# A nanobody against a dinoflagellate protein-tyrosine-phosphatase

An arginine on a helix marked this site on a protein-tyrosine-phosphatase from Dinophyceae, with leucines and glutamates close by. All structures and binding outcomes here were predicted by computation, and none was measured.

Target sequence: MLSWCKRACFEDDGVHYLRVPVRDEQGADLLTHLGDAVDFIDSALAAGGVVLVHCKHGQSRSASVVAAWLMKANGWNPQQSLAHLKHCRPRVSPNCGFLRQLELFYESLS

Starting nanobody: EVQLVESGGGLVQPGGSLRLSCTTSTSLSSIKLVGWYRQAPGKQRELVASISSRGRLFYADSMKGRFTISRDNARNTVFLEMNNLTTEDTAVYYCNAIVRKRRYSFYEYWGQGTQVTVSS

In silico complex, binder last:
Amino acid sequence: MLSWCKRACFEDDGVHYLRVPVRDEQGADLLTHLGDAVDFIDSALAAGGVVLVHCKHGQSRSASVVAAWLMKANGWNPQQSLAHLKHCRPRVSPNCGFLRQLELFYESLS
Amino acid sequence: EVQLVESGGGLVQPGGSLRLSCTTSTSLSSIKLVGWYRQAPGKQRELVASISSRGRLFYADSMKGRFTISRDNARNTVFLEMNNLTTEDTAVYYCNAIVRKRRYSFYEYWGQGTQVTVSS
């Protein structure tokens, strides 16, 4: 499961959430959620907030969402975005279905 | 509208090889992602391999090393080379194409499928 806080992520009453209910499986549809997820991150950062992106293991689902945001924010391709994330967190390893969907998301940004 | 026509399926013995072909009705260069899925009886359709318009390759982990996807843009054809087949590879194999619709959205097209049967 993915959850996010937009502002004051250490305050229970001030935390905003976006749930992306996607299983860590090759056939799971992450792509239709990526636009909203990236926009949520952008809005939180523009407001001076802090965003927490997480899933159970931090390897596939949450990493895919952060990679998608890096592609939009930095203009990076999926390989550049994932290499950056792996440098920060070596366990990052999105499933092959999510890698395919990240390629499609990148193509949609043009 | 993109039409996809699969061919090359059939009956093969374990350890054998097959080459599947998928011919597209439009230029492959206009298709963002094209590839192969399969569905065995009683199972969910699963990704086998895909290739992007930029040449990026995506394989399901269990197929990596045994299957190779390639394309011939001049013939609007995508190939799946399948080697060292086992009875667990028995399925209907579908060609799939993704074409850009709008910002953040895509059209998805499927072929009718070609049967691959691995049996001794």

Residues are numbered sequentially along each chain, without an antibody numbering scheme.

## The loops around target R100 and E103

The first variant changed binder S to A at position 53, R to I at position 56 and K to S at position 101. S53 had grazed target E107, R56 had rested on target Q79 and E103, and K101 had no lasting contact. Predicted binding was stronger than at the start, and all three substitutions were kept. Of the new residues, only I56 held a contact, with target E103, but credit could not be assigned individually.

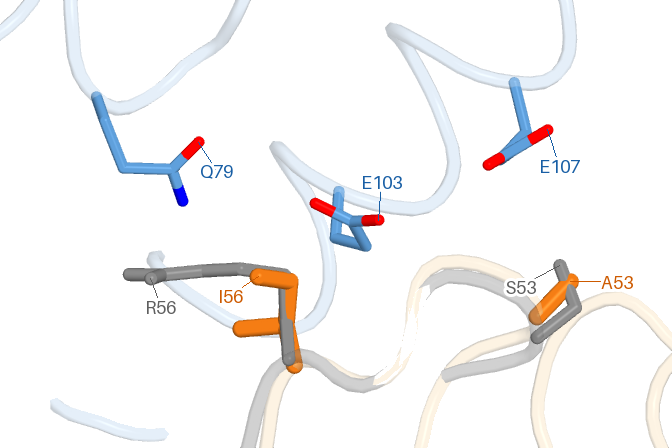
R to I at position 56 and S to A at position 53 near target Q79, E103 and E107, with old side chains gray, new ones orange and target residues blue. These views use one predicted model apiece and draw its polar contacts as dashes; a bond that most other predictions lack is treated as absent in the text.

Binder R100 in CDR3 lay against target S108 and hydrogen-bonded to the backbone of S108 and S110. After R to Y at position 100, modelled binding fell far below the best design so far. No reliable pose emerged, perhaps because tyrosine cannot reproduce arginine's spread of hydrogen-bond donors.

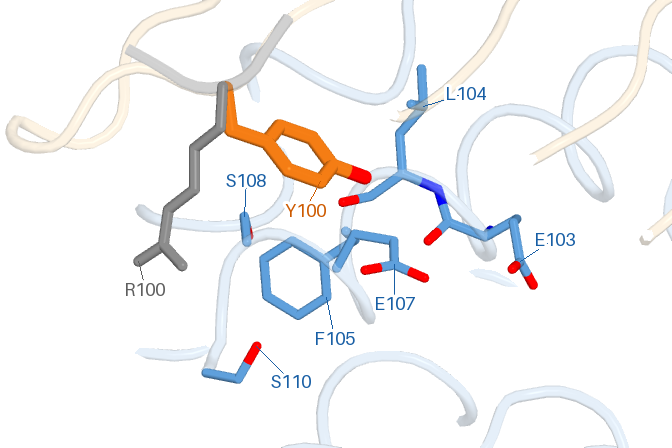
R to Y at position 100, laid onto the earlier pose, near target E107, S108 and S110.

Binder L33 in CDR1 sat against target R100 and L104. With L to K at position 33, the predicted hold loosened greatly. The binder could not be placed confidently, plausibly because a positive charge suited neither the leucine nor the arginine.

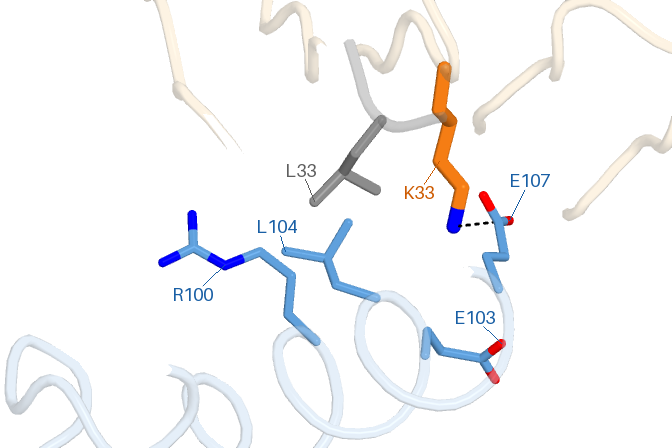
L to K at position 33, near target R100 and L104.

Binder F58 in CDR2 covered target L99, R100 and E103. F to I at position 58 appeared favorable in the model and was kept. I58 met target C96, L99 and R100, while binder L47 gained a backbone hydrogen bond to target Q26 and binder I56 reached target Q79. The smaller side chain may have seated better, despite losses that included binder R54's salt bridge to target E107.

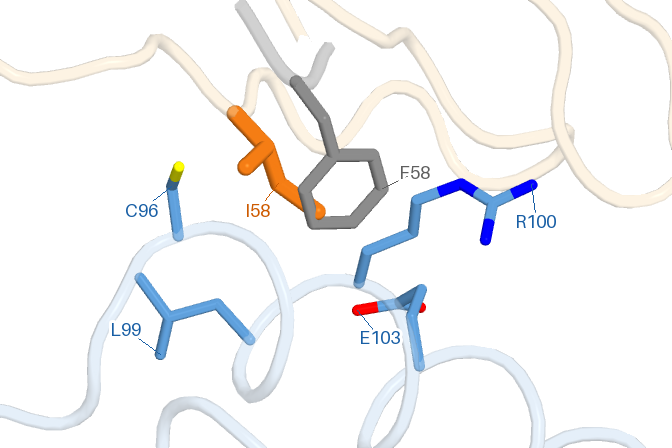
F to I at position 58, near target C96, L99, R100 and E103.

Binder A53 had no steady partner. With A to S at position 53, computed binding was on par with the best design so far, and alanine stayed. Serine only brushed target E107, apparently too lightly to matter.

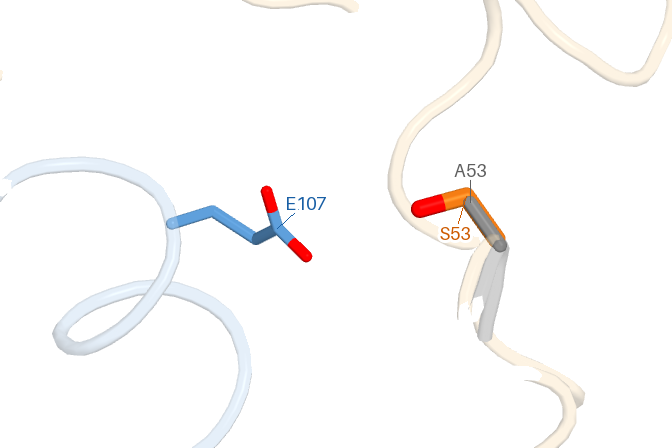
A to S at position 53, near target E107.

Binder R103 in CDR3 just reached target S108. R to H at position 103 left modelled binding about level and was not adopted. Histidine made no lasting contact, so probably little was at stake.

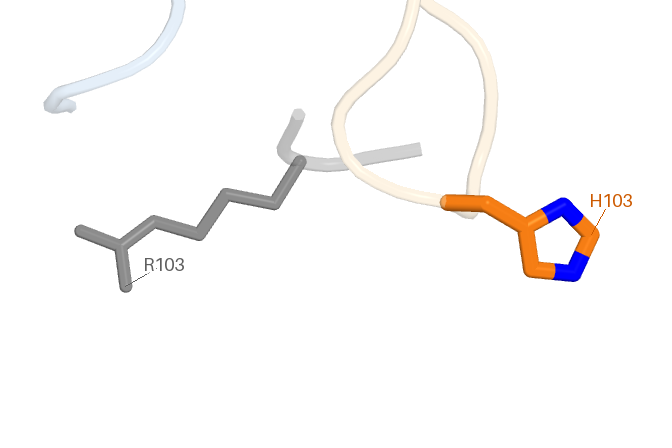
R to H at position 103, with the old binder laid onto the new pose and no target residue close enough to draw.

## CDR2 and the surface at target Q79, E103 and Y106

Binder R54 hydrogen-bonded to target Q79, formed a salt bridge with E103 and leaned on Y106. With R to H at position 54, the predicted hold slackened sharply. H54 hydrogen-bonded to target E107 instead, and binder S52 left target E103. Histidine, shorter and mostly neutral, probably could not span the same partners.

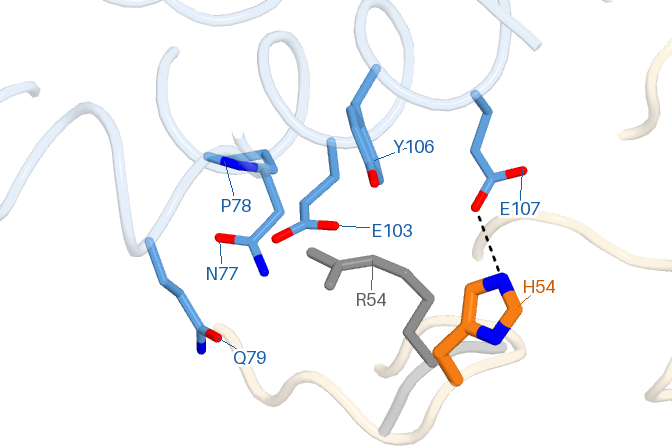
R to H at position 54, near target Q79, E103, Y106 and E107.

Another variant paired L to D at position 33 with R to L at position 54, replacing the binder residues facing target R100 and L104, and target Q79, E103 and Y106. The pair appeared highly unfavorable to predicted binding. No dependable pose was found, and either the lost hydrophobic contact or the lost charge could have been responsible.

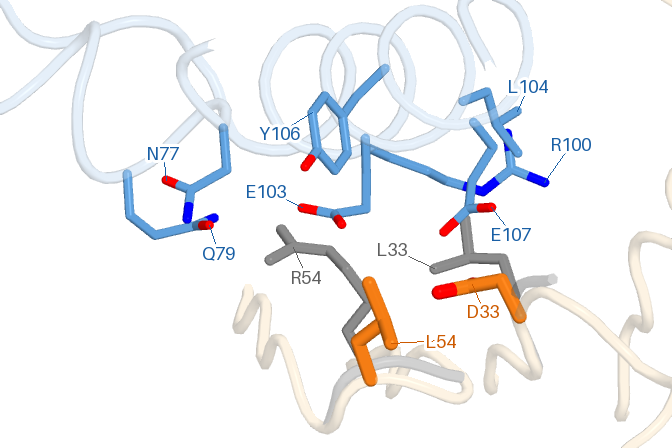
L to D at position 33 and R to L at position 54, laid onto the earlier pose, near target R100, E103, L104 and Y106.

Next came binder S to A at position 50, S to R at position 52 and R to S at position 100. S50 had skimmed target R100, S52 had touched target E103, and binder R100 had hydrogen-bonded to the backbone of target E107 and S110. Computed binding was far weaker than in the best design so far. The pose was uncertain. Losing the arginine fitted the earlier tyrosine result, though crowding at position 52 was also possible.

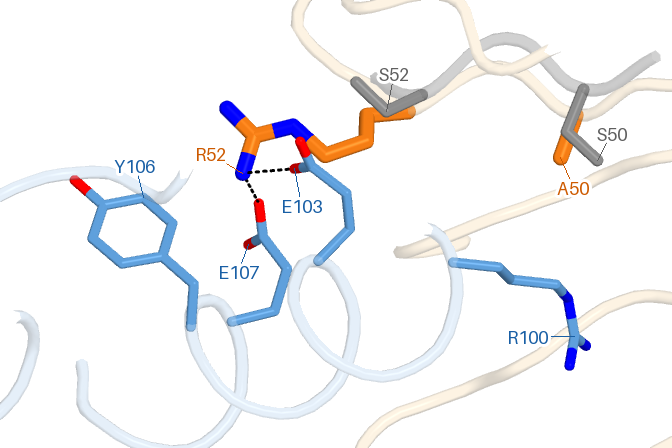
S to R at position 52 and S to A at position 50, near target R100, E103, Y106 and E107.

R to L at position 54 was then tried alone, again replacing the partner of target Q79, E103 and Y106. Modelled binding dropped steeply. No confident placement remained, so this substitution could account for the paired result by itself. Leucine offers neither charge nor side-chain hydrogen bonds, which this spot seemed to need.

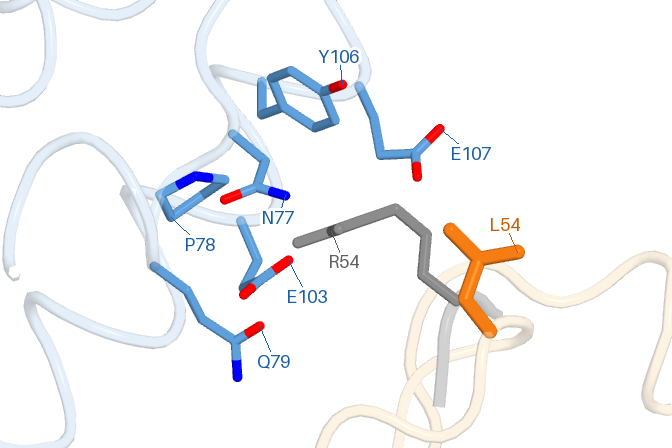
R to L at position 54, near target Q79, E103 and Y106.

## CDR3 beside target L104 and S108

Binder Y104 made only glancing contact with target S108. With Y to H at position 104, the predicted hold tightened, and histidine was carried forward. H104 touched S108 just as lightly, and binder S52 lost its contact with target E103. The contacts did not explain the gain.

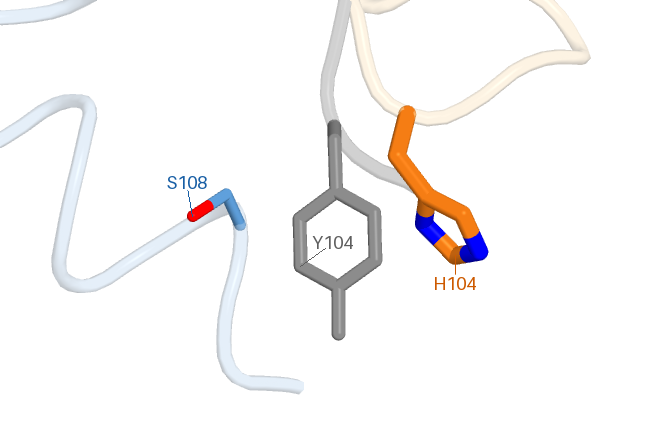
Y to H at position 104, near target S108.

Binder F106 lay across target L104, E107 and S108. F to Y at position 106 seemed unfavorable to computed binding and was dropped. Y106 still touched target L104 and hydrogen-bonded to its backbone, but left the other two residues. Accommodating the hydroxyl may have displaced the ring.

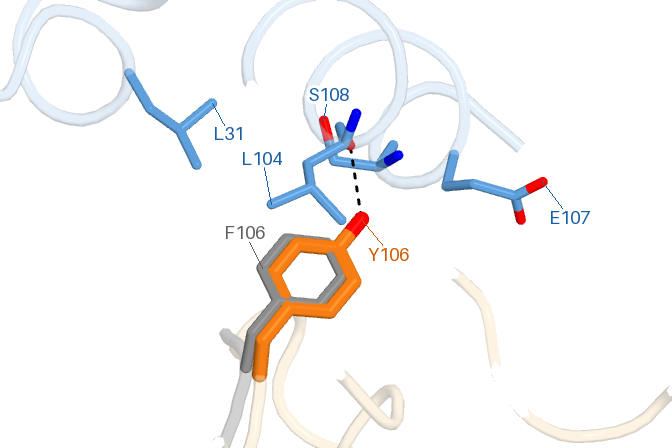
F to Y at position 106, near target L31, L104, E107 and S108.

## The helix face from target C96 to E107

One variant combined binder L to W at position 33, I to L at position 56 and I to Y at position 58. L33 had contacted target R100 and L104, I56 target Q79 and E103, and I58 target C96, L99 and R100. Predicted binding was much weaker than in the best design so far. No trustworthy pose resulted. The large rings may have crowded the helix, though no substitution was isolated.

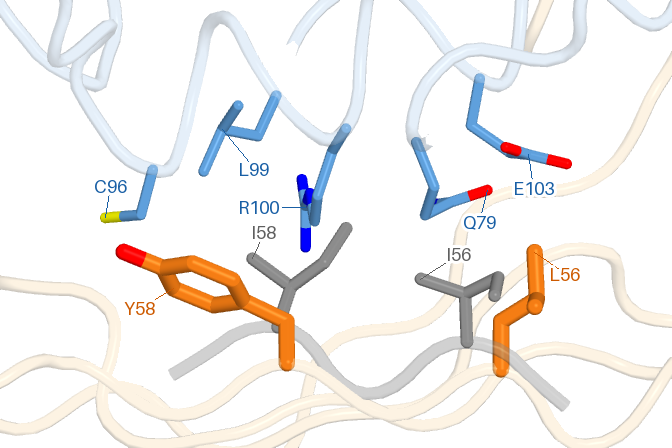
I to Y at position 58 and I to L at position 56, near target Q79, C96, L99, R100 and E103.

Binder I to R at position 56, I to F at position 58 and S to K at position 101 restored starting residues. The isoleucines had covered target Q79, E103, C96, L99 and R100, while S101 had no steady partner. Modelled binding moved far downward. The binder took a different pose, with R56 forming a salt bridge to target E107, F58 on target R100 and L104, and K101 still unengaged. The isoleucines may have helped fix the earlier orientation.

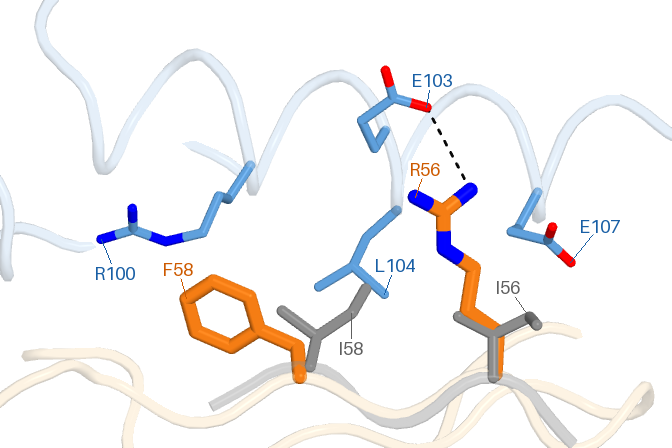
I to F at position 58 and I to R at position 56, with the old binder laid onto the new pose, near target R100, E103, L104 and E107.

Binder K to I at position 32 came with Y to W at position 59. K32 had lain against target E107 in a salt bridge, and Y59 had grazed target C96. The predicted hold grew firmer, and both were kept. I32 touched target L104 and E107, while W59 remained marginal. Binder Y37 settled against target R100, binder S50 hydrogen-bonded to it, and binder L33 reached target E103, although some contacts elsewhere lapsed. Closer packing may have outweighed the lost salt bridge, but neither substitution was tested alone.

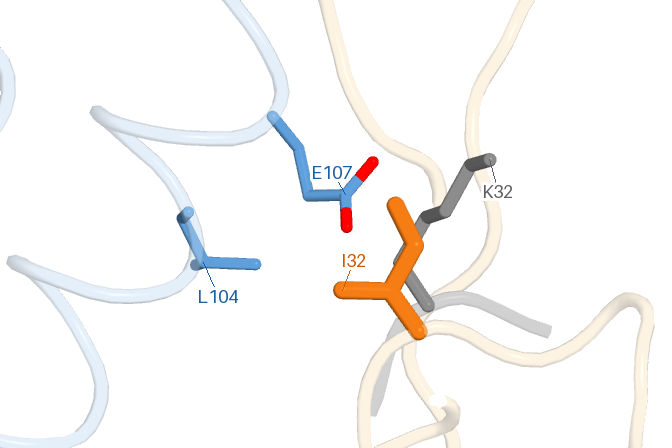
K to I at position 32, near target L104 and E107.

Binder I98 in CDR3 rested on target L104. I to G at position 98 appeared strongly unfavorable in the model. Glycine only skimmed target R100, which gained a salt bridge with binder E108 but lost contacts with binder Y37, L47 and S50. Removing the side chain probably left a gap and unsettled its neighbors.

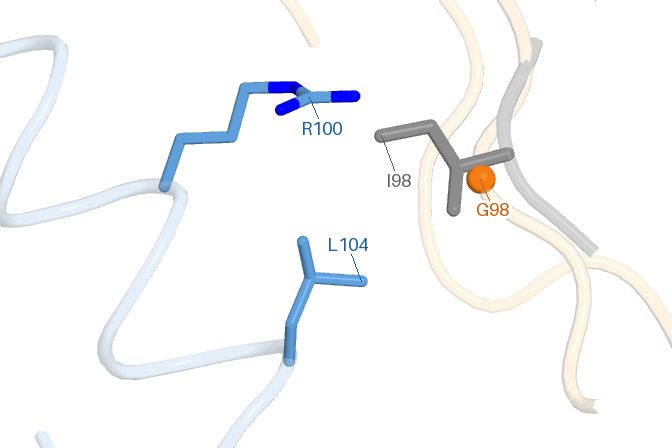
I to G at position 98, near target R100 and L104.

Binder I to K at position 32 and I to F at position 58 replaced the residues on target L104 and E107, and on target C96, L99 and R100. Computed binding was far weaker than in the best design so far. K32 regained its salt bridge to target E107, and F58 shifted from target C96 toward E103. Binder Y37's packing and S50's hydrogen bond at target R100 disappeared. Polar contacts regained elsewhere apparently did not compensate, though the two substitutions' shares were unclear.

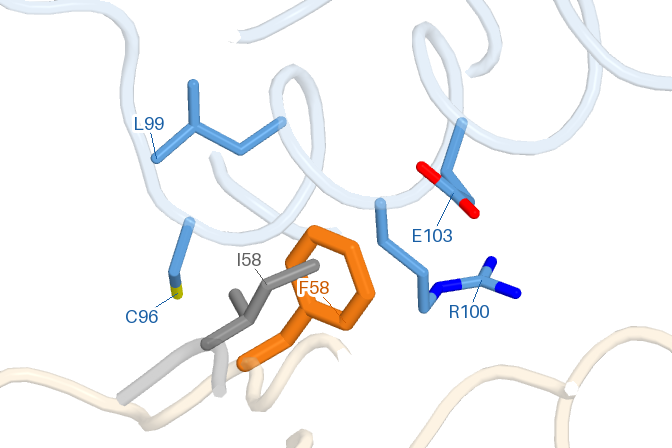
I to F at position 58, near target C96, L99, R100 and E103.

## What the target wanted

The best design overall carried I32, A53, I56, I58, W59, S101 and H104. It had a confidently modelled interface and was predicted to bind far better than the start.

Final nanobody: EVQLVESGGGLVQPGGSLRLSCTTSTSLSSIILVGWYRQAPGKQRELVASISARGILIWADSMKGRFTISRDNARNTVFLEMNNLTTEDTAVYYCNAIVRSRRHSFYEYWGQGTQVTVSS

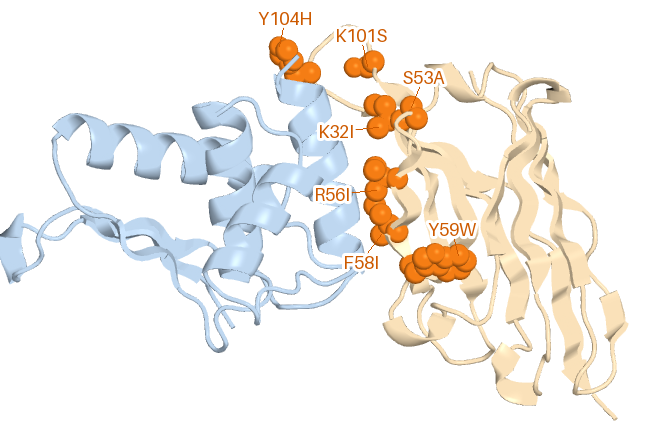
The final complex, with the target pale blue, the binder pale orange and side chains that differ from the start as orange spheres.

The predictions favored enclosing target R100, with hydrogen bonds from binder Y37, S50 and N96 and packing from L33, L47 and I58. They favored hydrophobic cover for target L104 from binder L33, I98 and F106, with I32 supported only in combination. Isoleucine was preferred to phenylalanine at binder position 58, beside target C96 and L99.

Arginine was favored at binder position 54, spanning target Q79, E103 and Y106, and at binder position 100, which ended up engaging the backbone and charge of target E107. Histidine was preferred at binder position 104, where it finally hydrogen-bonded to the backbone of target S108. Binder positions 53 and 103 tolerated the substitutions tried.

The predictions argued against replacing either key arginine, or placing lysine at binder position 33, glycine at 98 or tyrosine at 106. Added salt bridges did not make up for disturbed packing around target R100 and L104.